User: I have an antibody Fv designed against the FAD assembly factor SdhE from Alphaproteobacteria. How does it sit on its target?

Target sequence: MKTIHKKLLYQSCYIGSKENDLIFGGFAKRYLQVLTQKELELYQDLLSHSDGDLYRWVTRAQPFPHKYQGRLSQLLIEYSLEIGVS

Starting design: VH: QVQLVQSGGEVKKPGASVKVSCKASGYTLTNYYTSWVRQAPGQGLEWMGWIDPNSDAEKYAQKVQGRVSMTIDTHTSTANMELRSLRSDDTAVYYCAKGRWGVSSGLPDLGIDVWGQGTTVTVSS VL: DVVMTQSPLSLPVTLGQPASISCRSSQSLVIGKTNHYLSWFQQRPGQSPRRLIYKGSTRDSGVPDRFSGSGSGTDFTLKISRVEAEDVGVYYCMQTLGAAYTFGGGTKVEIK

Predicted starting complex, target first:
Amino acid sequence: MKTIHKKLLYQSCYIGSKENDLIFGGFAKRYLQVLTQKELELYQDLLSHSDGDLYRWVTRAQPFPHKYQGRLSQLLIEYSLEIGVS
Amino acid sequence: QVQLVQSGGEVKKPGASVKVSCKASGYTLTNYYTSWVRQAPGQGLEWMGWIDPNSDAEKYAQKVQGRVSMTIDTHTSTANMELRSLRSDDTAVYYCAKGRWGVSSGLPDLGIDVWGQGTTVTVSS
Amino acid sequence: DVVMTQSPLSLPVTLGQPASISCRSSQSLVIGKTNHYLSWFQQRPGQSPRRLIYKGSTRDSGVPDRFSGSGSGTDFTLKISRVEAEDVGVYYCMQTLGAAYTFGGGTKVEIK
Repeated sequence: MKTIHKKLLYQSCYIGSKENDLIFGGFAKRYLQVLTQKELELYQDLLSHSDGDLYRWVTRAQPFPHKYQGRLSQLLIEYSLEIGVS
Repeated sequence: QVQLVQSGGEVKKPGASVKVSCKASGYTLTNYYTSWVRQAPGQGLEWMGWIDPNSDAEKYAQKVQGRVSMTIDTHTSTANMELRSLRSDDTAVYYCAKGRWGVSSGLPDLGIDVWGQGTTVTVSS
Repeated sequence: DVVMTQSPLSLPVTLGQPASISCRSSQSLVIGKTNHYLSWFQQRPGQSPRRLIYKGSTRDSGVPDRFSGSGSGTDFTLKISRVEAEDVGVYYCMQTLGAAYTFGGGTKVEIK
């Protein structure tokens, strides 16, 4: 496992709320290895945002900022839908 | 409605480069992935790569990595694929194809849904 | 890269009879219960490929209901319930879970 994957997995599991730790932690465990290097960089940047923003985006209460819209955000949304977080 | 129209066929010598163009209509090119797929005579489909003009993410197949460039011209709604250092085994029909995800779509998958008509590239001495 | 293996390579069928095409991946293409990262394509002679099935089992718009997709994990199947003359062509599965998409080798369906 690459060092960047270990870092992002850890960060994803400890975002700060129970809901986000489940969504992002579960996503990271299953999807990090299928992301491109650019997508990993985008994900790292995404995780720098507040807990509230992350929750609103991944649950589609608000659209992701344009810079994140693409395969990464689509996979995040699909995972959120799979685990039943609206 | 949704349509991808590709540039005409080309004959090239080994070592040259080729650029295949793909004009999109009926959708906004920057809201979707564009994939490139090729098919050598009598052979199966071979995925070459995709480009996402929105996130700047891209991925190329290992077999063509380093020899291929994919670009989007938003002004002309045109996707371009350039393959350099051509070899005879690059002889194929090259397809552009629209990705499935969209910024406004509810539950799109990431698949390829619409294909261009194909562009035949022949590499021969 | 995820390796996709199709069988059979050639499938001669009798008009009106069922056909079944198998696709196996080197790793699971399913995340959770419903996220299936597999599509099926048909390429008729001399034509561009056409998508038939996406998300493992969802028929694309305009695809006849005699086509159905099934499977989970690493094993997927495309079925044609009653083969018609227009179904002649080569069928491909494709995975989209990996960033590098990969096709199966294809299955040629022909009328015997």

Expert: It lies across a largely helical surface. All the structures and binding effects described here are computed predictions, not laboratory measurements. Residues are numbered sequentially along each chain, without an antibody numbering scheme.

Heavy-chain Tyr33, Trp50 and Leu110 gather around target Arg71, which also hydrogen-bonds to the backbone of light-chain Leu97. Heavy-chain Asn54 hydrogen-bonds to target His66 and Gln69, while CDR-H3 touches the target between Gln69 and Leu81. In CDR-L1, light-chain Ile31 rests against target Arg30 and Tyr31, and nearby loop residues hydrogen-bond to target Tyr31, Glu78 and Glu82. Each new design is built on and compared with the best so far, the incumbent.

User: What does heavy-chain W50N do?

Expert: It is predicted to diminish binding, so the starting design remains the incumbent. Trp50, in CDR-H2, lies against target Thr36 and Arg71, and the asparagine version cannot be placed reliably on the target. A small polar amide probably cannot replace the broad surface that an indole ring offers to arginine.

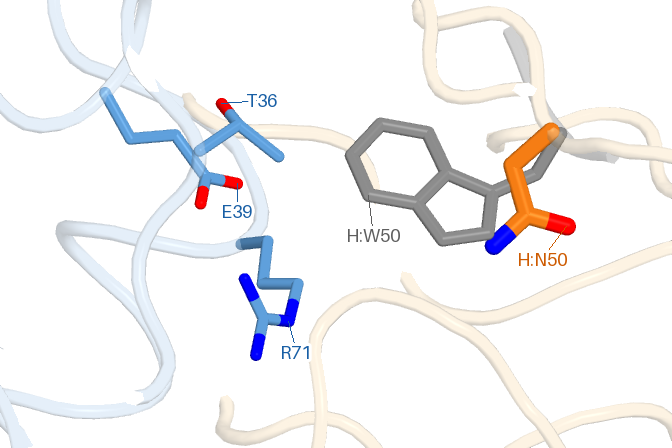
Heavy-chain W50N is overlaid on the incumbent's pose, with the old side chain gray, the new one orange, and target Thr36, Glu39 and Arg71 blue. Throughout, dashed lines are the polar contacts of just the one model drawn; the discussion ignores those that don't recur across predictions.

User: What about light-chain L97F+A99M?

Expert: This pair is also predicted to diminish binding and is dropped. In CDR-L3, Leu97 bonds to target Arg71 through its backbone, and Ala99 just grazes target Val34, Thr36 and Arg71. Both replacements are bulkier, so crowding is possible, but there is no dependable pose to show it or to separate their effects.

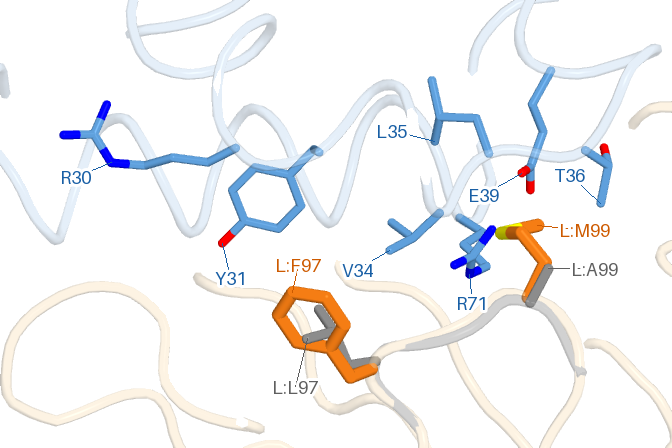
Light-chain L97F+A99M is overlaid on the incumbent's pose near target Tyr31, Val34, Thr36 and Arg71.

User: And heavy-chain Y33D?

Expert: That is predicted to boost binding, making it the new incumbent. Tyr33, in CDR-H1, leans on target Arg71 and hydrogen-bonds to its backbone, whereas Asp33 holds no consistent contact. Elsewhere, the backbone of heavy-chain Asp109 gains a hydrogen bond to target Gln74. A negative charge near the arginine might help in this setting, but the contacts do not clearly explain the gain.

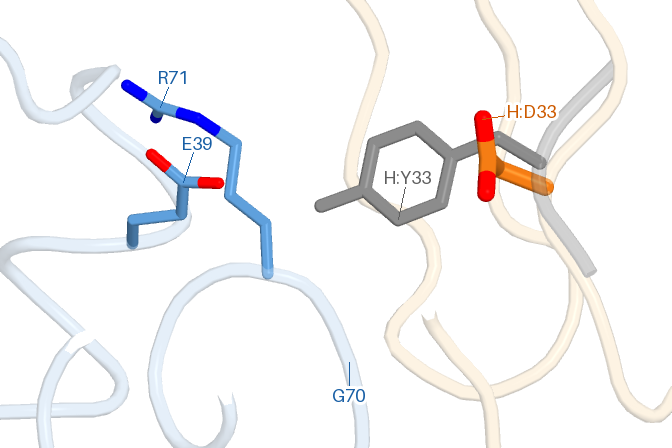
Heavy-chain Y33D is shown with target Glu39, Gly70 and Arg71.

User: How does heavy-chain W50I+L107A+D109Y fare?

Expert: It is predicted to diminish binding sharply, and the incumbent stays. The design removes the Trp50 ring from target Thr36 and Arg71, replaces Asp109 where its backbone bonds to target Gln74, and shortens Leu107, which has no stable contact in the incumbent. No trustworthy pose emerges. The loss agrees with W50N in suggesting that the tryptophan matters, though either CDR-H3 mutation could contribute.

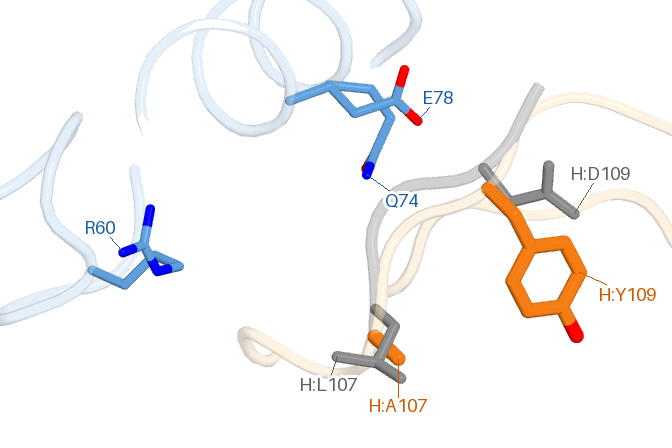
Heavy-chain L107A and D109Y appear with target Arg60, Gln74 and Glu78.

User: What happens with light-chain G32K?

Expert: This mutation alone is predicted to diminish binding greatly, so it is not kept. Gly32, in CDR-L1, only brushes target Glu82. Lysine might seem a natural partner for that glutamate, yet the design has no well-defined placement. The loop may need glycine's backbone freedom, or may lack room for a long side chain.

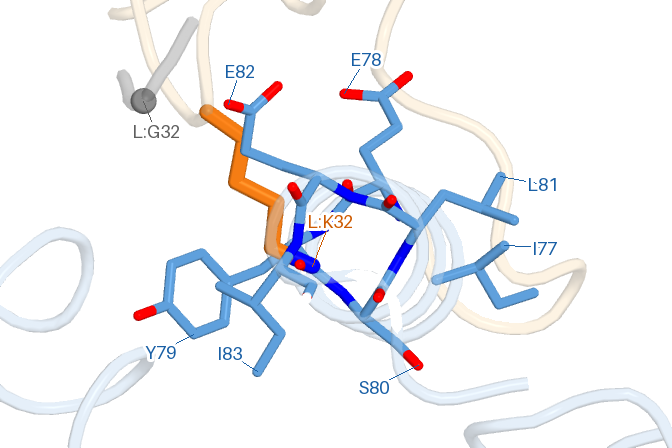
Light-chain G32K is overlaid on the incumbent's pose beside target Ile77 through Ile83.

User: What about heavy-chain W101Y + light-chain G98T?

Expert: Together they are predicted to diminish binding steeply, leaving the incumbent in place. Heavy-chain Trp101 sits against target Gly70, and light-chain Gly98 skims target Val34 and Arg71. One mutation shrinks an aromatic ring and the other puts a branched side chain into CDR-L3. With its pose uncertain, this design alone cannot tell us which matters.

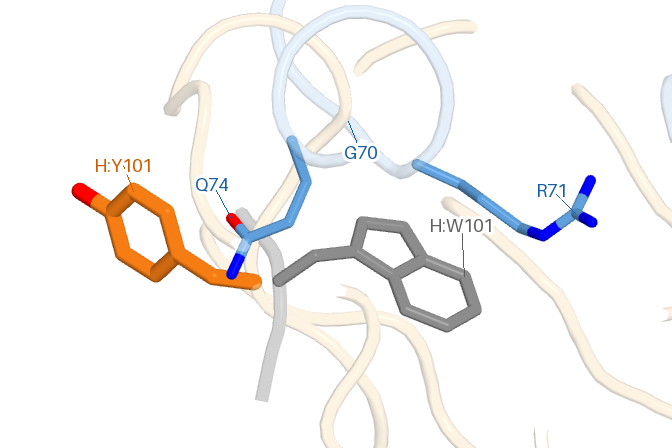
Heavy-chain W101Y is overlaid on the incumbent's pose with target Gly70, Arg71 and Gln74.

User: And heavy-chain D109P with light-chain T34A+L97W?

Expert: Predicted binding is about unchanged, so the incumbent holds. Light-chain Trp97 spreads over target Arg30, Tyr31 and Val34, in place of Leu97's backbone bond to target Arg71. Light-chain Ala34 loses threonine's hydrogen bonds to target Glu82, and light-chain Asn35 lets go of target Glu78.

Heavy-chain Pro109 lacks Asp109's backbone bond to target Gln74, although neighboring Pro108 exchanges its packing on that glutamine for such a bond. The new aromatic contact may roughly offset the lost polar ones.

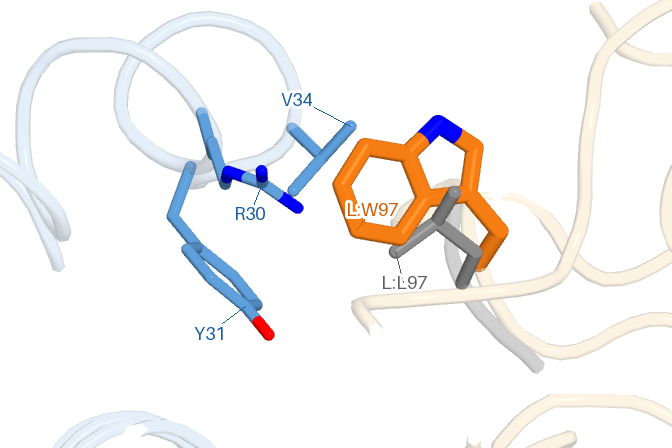
Light-chain L97W is shown with target Arg30, Tyr31 and Val34.

User: What comes of heavy-chain A57S+V103G with light-chain G98S?

Expert: The combination is predicted to diminish binding severely and is discarded. In the incumbent, heavy-chain Ala57 touches target Lys38, heavy-chain Val103 meets target Gln69, and light-chain Gly98 lies at the edge of target Val34 and Arg71. The new contacts cannot be assigned with confidence. Lost valine packing or either added hydroxyl could be responsible, and this is another unfavorable design that replaces Gly98.

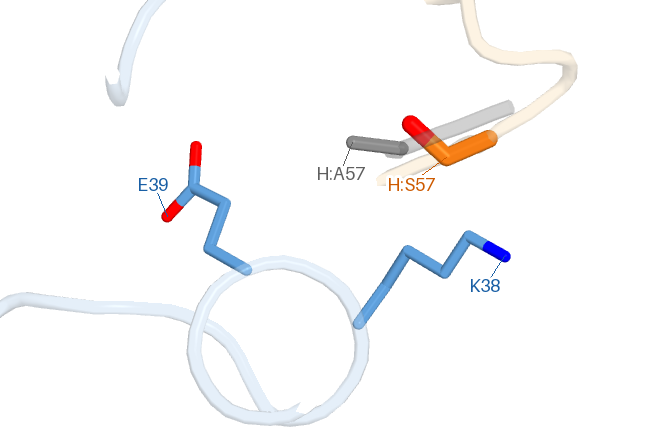
Heavy-chain A57S is overlaid on the incumbent's pose near target Lys38 and Glu39.

User: What does heavy-chain W101Y do by itself?

Expert: It leaves predicted binding essentially level and is not adopted. Tyr101 rests on target Gln74 where tryptophan rests on target Gly70, and heavy-chain Asp109 loses its backbone bond to that glutamine. Either aromatic ring seems acceptable. This points to light-chain G98T as the source of the earlier pair's large loss, at least alongside Tyr101, perhaps because CDR-L3 needs glycine's small size or flexibility.

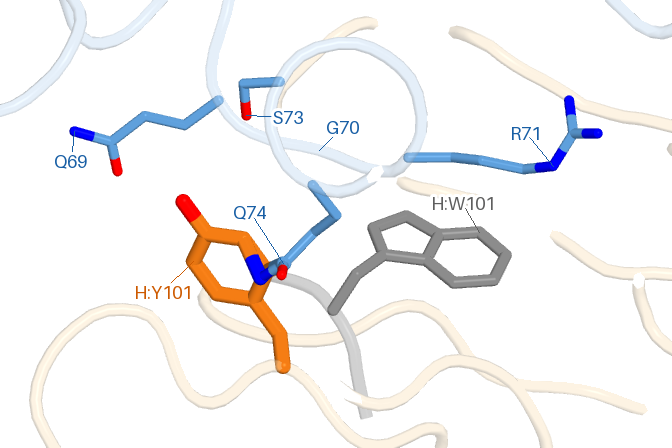
Heavy-chain W101Y appears with target Gln69, Gly70, Arg71, Ser73 and Gln74.

User: How about heavy-chain G106A+P108Y with light-chain I31R?

Expert: That design is predicted to diminish binding by a wide margin, and none of it carries forward. Heavy-chain Gly106 grazes target Arg60, while heavy-chain Pro108 nestles against target Gln74, Ile77, Glu78 and Leu81. Light-chain Ile31 contacts target Arg30, Tyr31 and Tyr79. No reliable pose results. Arginine beside target Arg30 could cause repulsion, and tyrosine could be too large for proline's place, but neither idea is tested separately.

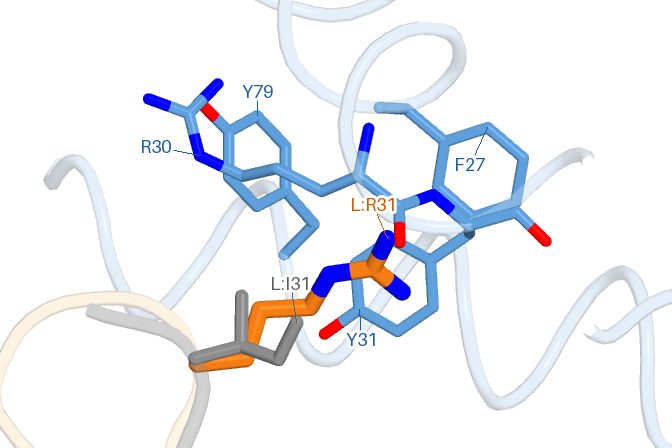
Light-chain I31R is overlaid on the incumbent's pose among target Phe27, Arg30, Tyr31 and Tyr79.

User: And heavy-chain S105G+P108V with light-chain I31L?

Expert: These are predicted to boost binding, and all three join heavy-chain Asp33 in the new incumbent. Heavy-chain position 105 has no lasting contact before or after, and Val108 keeps only target Gln74 from proline's partners. Light-chain Leu31 stays on target Tyr31 but trades target Arg30 and Tyr79 for Val34.

The surrounding light-chain contacts shift too. The Gly32 backbone bonds to target Tyr31, Lys33 meets target Ile83, and the Asn35 backbone bonds to target Glu82, while Asn35 and Tyr37 lose contacts with target Glu78. A better-seated CDR-L1 is a plausible reason, though no single mutation can take the credit.

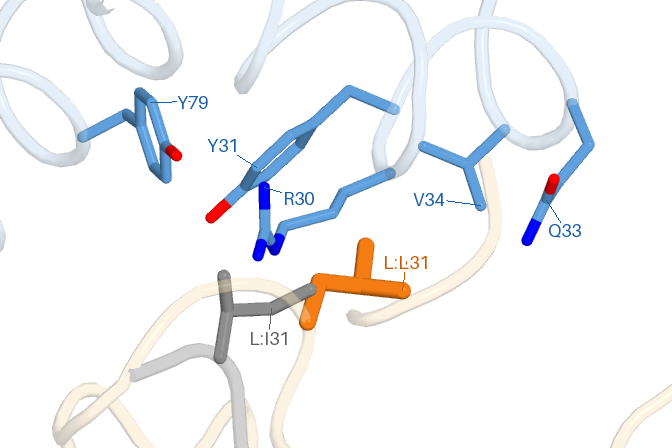
Light-chain I31L is shown with target Arg30, Tyr31, Gln33, Val34 and Tyr79.

User: What does the reversal, heavy-chain D33Y, do here?

Expert: It is predicted to diminish binding strongly, so the incumbent keeps Asp33. The aspartate has no persistent target contact to lose, yet with tyrosine the antibody finds no convincing placement. The direction matches the earlier Y33D result, but the contacts do not explain it.

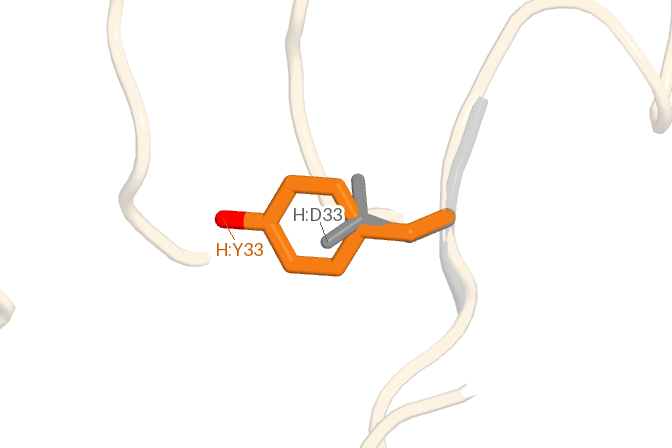
Heavy-chain D33Y is shown with no target residue close enough to be drawn.

User: What about heavy-chain D56G + light-chain H36F?

Expert: The pair is predicted to diminish binding greatly and is set aside. Heavy-chain Asp56 makes only glancing contact with target Lys38, light-chain His36 has no regular target partner, and the new pose is unresolved. Lost charge attraction or altered loop shape could be involved, but direct contacts say little here.

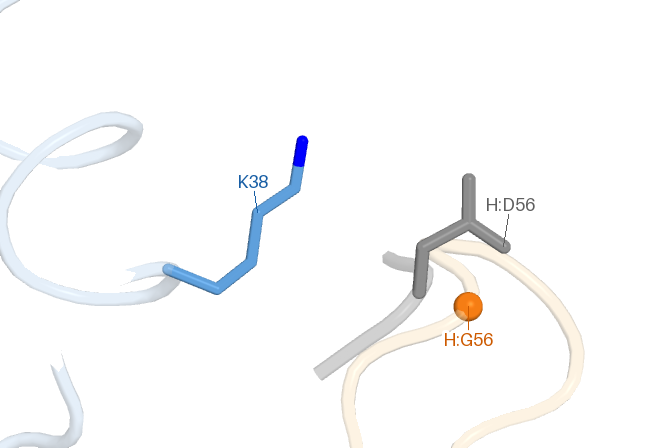
Heavy-chain D56G is overlaid on the incumbent's pose beside target Lys38.

User: How does light-chain L31Y fare?

Expert: Tyrosine there is predicted to diminish binding sharply, so leucine stays. Leu31 fits against target Tyr31 and Val34, while the mutant cannot be positioned with any certainty. Since isoleucine and leucine are both accommodated, the site probably prefers an aliphatic side chain to a longer, rigid ring with a polar tip.

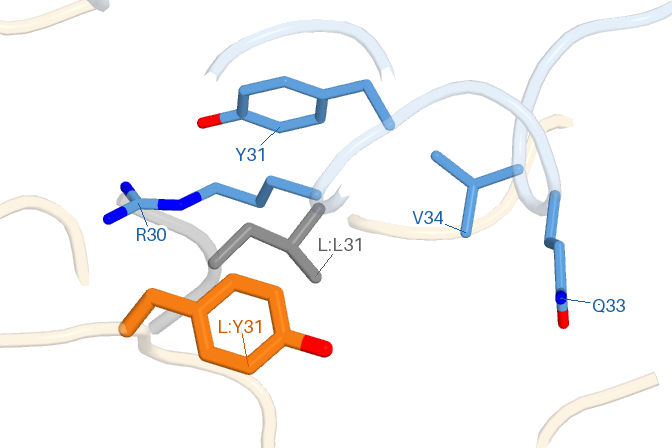
Light-chain L31Y appears with target Arg30, Tyr31, Gln33 and Val34.

User: And heavy-chain D33Y + light-chain V30L?

Expert: This design is predicted to boost binding and becomes the incumbent. Neither old residue has a settled target contact. Now heavy-chain Tyr33 lies against target Gly70 and Arg71 and hydrogen-bonds to the arginine's backbone, while the backbone of light-chain Leu30 bonds to target Tyr31. Light-chain Leu31 leaves target Val34 and gains target Leu75, Glu78 and Tyr79.

D33Y alone gives a large predicted loss on the same incumbent, so V30L makes the difference when tyrosine is present. It may seat CDR-L1 in a way that also lets the heavy-chain tyrosine engage. Its effect with Asp33 is unknown.

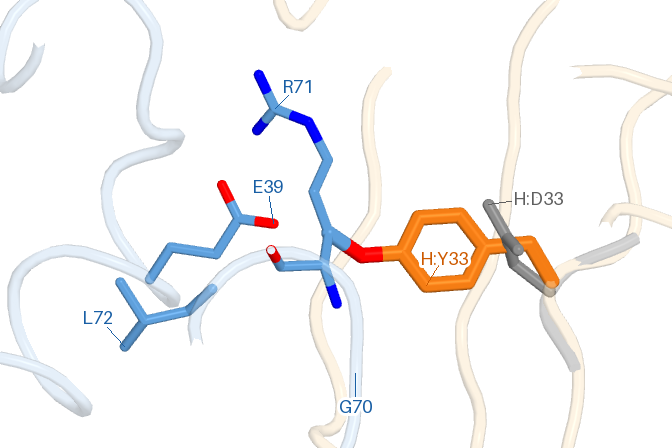
Heavy-chain D33Y is shown with target Glu39, Gly70, Arg71 and Leu72.

User: Which design is best overall?

Expert: It is this last one: VH: QVQLVQSGGEVKKPGASVKVSCKASGYTLTNYYTSWVRQAPGQGLEWMGWIDPNSDAEKYAQKVQGRVSMTIDTHTSTANMELRSLRSDDTAVYYCAKGRWGVSGGLVDLGIDVWGQGTTVTVSS VL: DVVMTQSPLSLPVTLGQPASISCRSSQSLLLGKTNHYLSWFQQRPGQSPRRLIYKGSTRDSGVPDRFSGSGSGTDFTLKISRVEAEDVGVYYCMQTLGAAYTFGGGTKVEIK

Relative to the start, it carries heavy-chain S105G+P108V and light-chain V30L+I31L, with heavy-chain position 33 back to tyrosine. Together these mutations are predicted to boost binding greatly, though confidence in the modelled interface is only moderate.

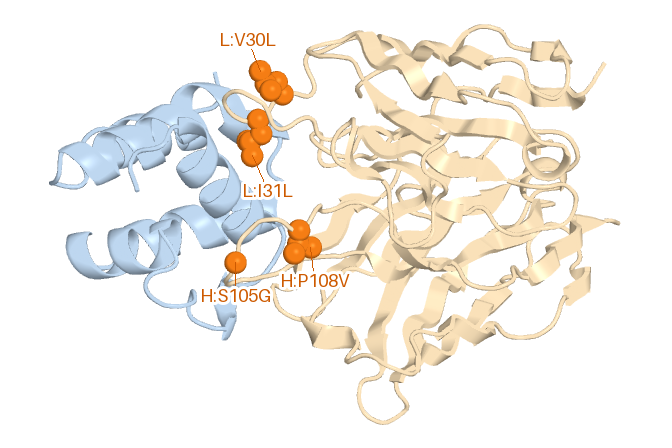
The whole final complex shows the target in pale blue and the binder in pale orange, with side chains that differ from the start as orange spheres.

User: What does this target want from a binder?

Expert: The predictions favor covering two neighboring areas. Around target Arg71, they favor aromatic and hydrophobic side chains, namely heavy-chain Trp50, Leu110 and Tyr33, with a backbone hydrogen bond from light-chain Leu97. Beside these, polar heavy-chain Asn54 bonds to target His66 and Gln69, compact heavy-chain Val108 meets target Gln74, and heavy-chain position 101 accepts tryptophan or tyrosine.

Around target Tyr31, Leu75 and Tyr79, they favor an aliphatic residue at light-chain position 31, flanked by backbone hydrogen bonds from Leu30 and Gly32. The nearby acidic residues take polar partners: light-chain Lys33, Thr34 and Asn35 hydrogen-bond to target Glu82, largely through their backbones, and light-chain Lys55 forms a salt bridge with target Glu78.

The predictions argue against shrinking heavy-chain Trp50, putting tyrosine or possibly arginine at light-chain position 31, and replacing light-chain Gly32 or, less certainly, Gly98, however little those glycines touch the target. Heavy-chain position 33 depends on its context: with light-chain Val30 the predictions favor aspartate, but the best design pairs tyrosine there with light-chain Leu30.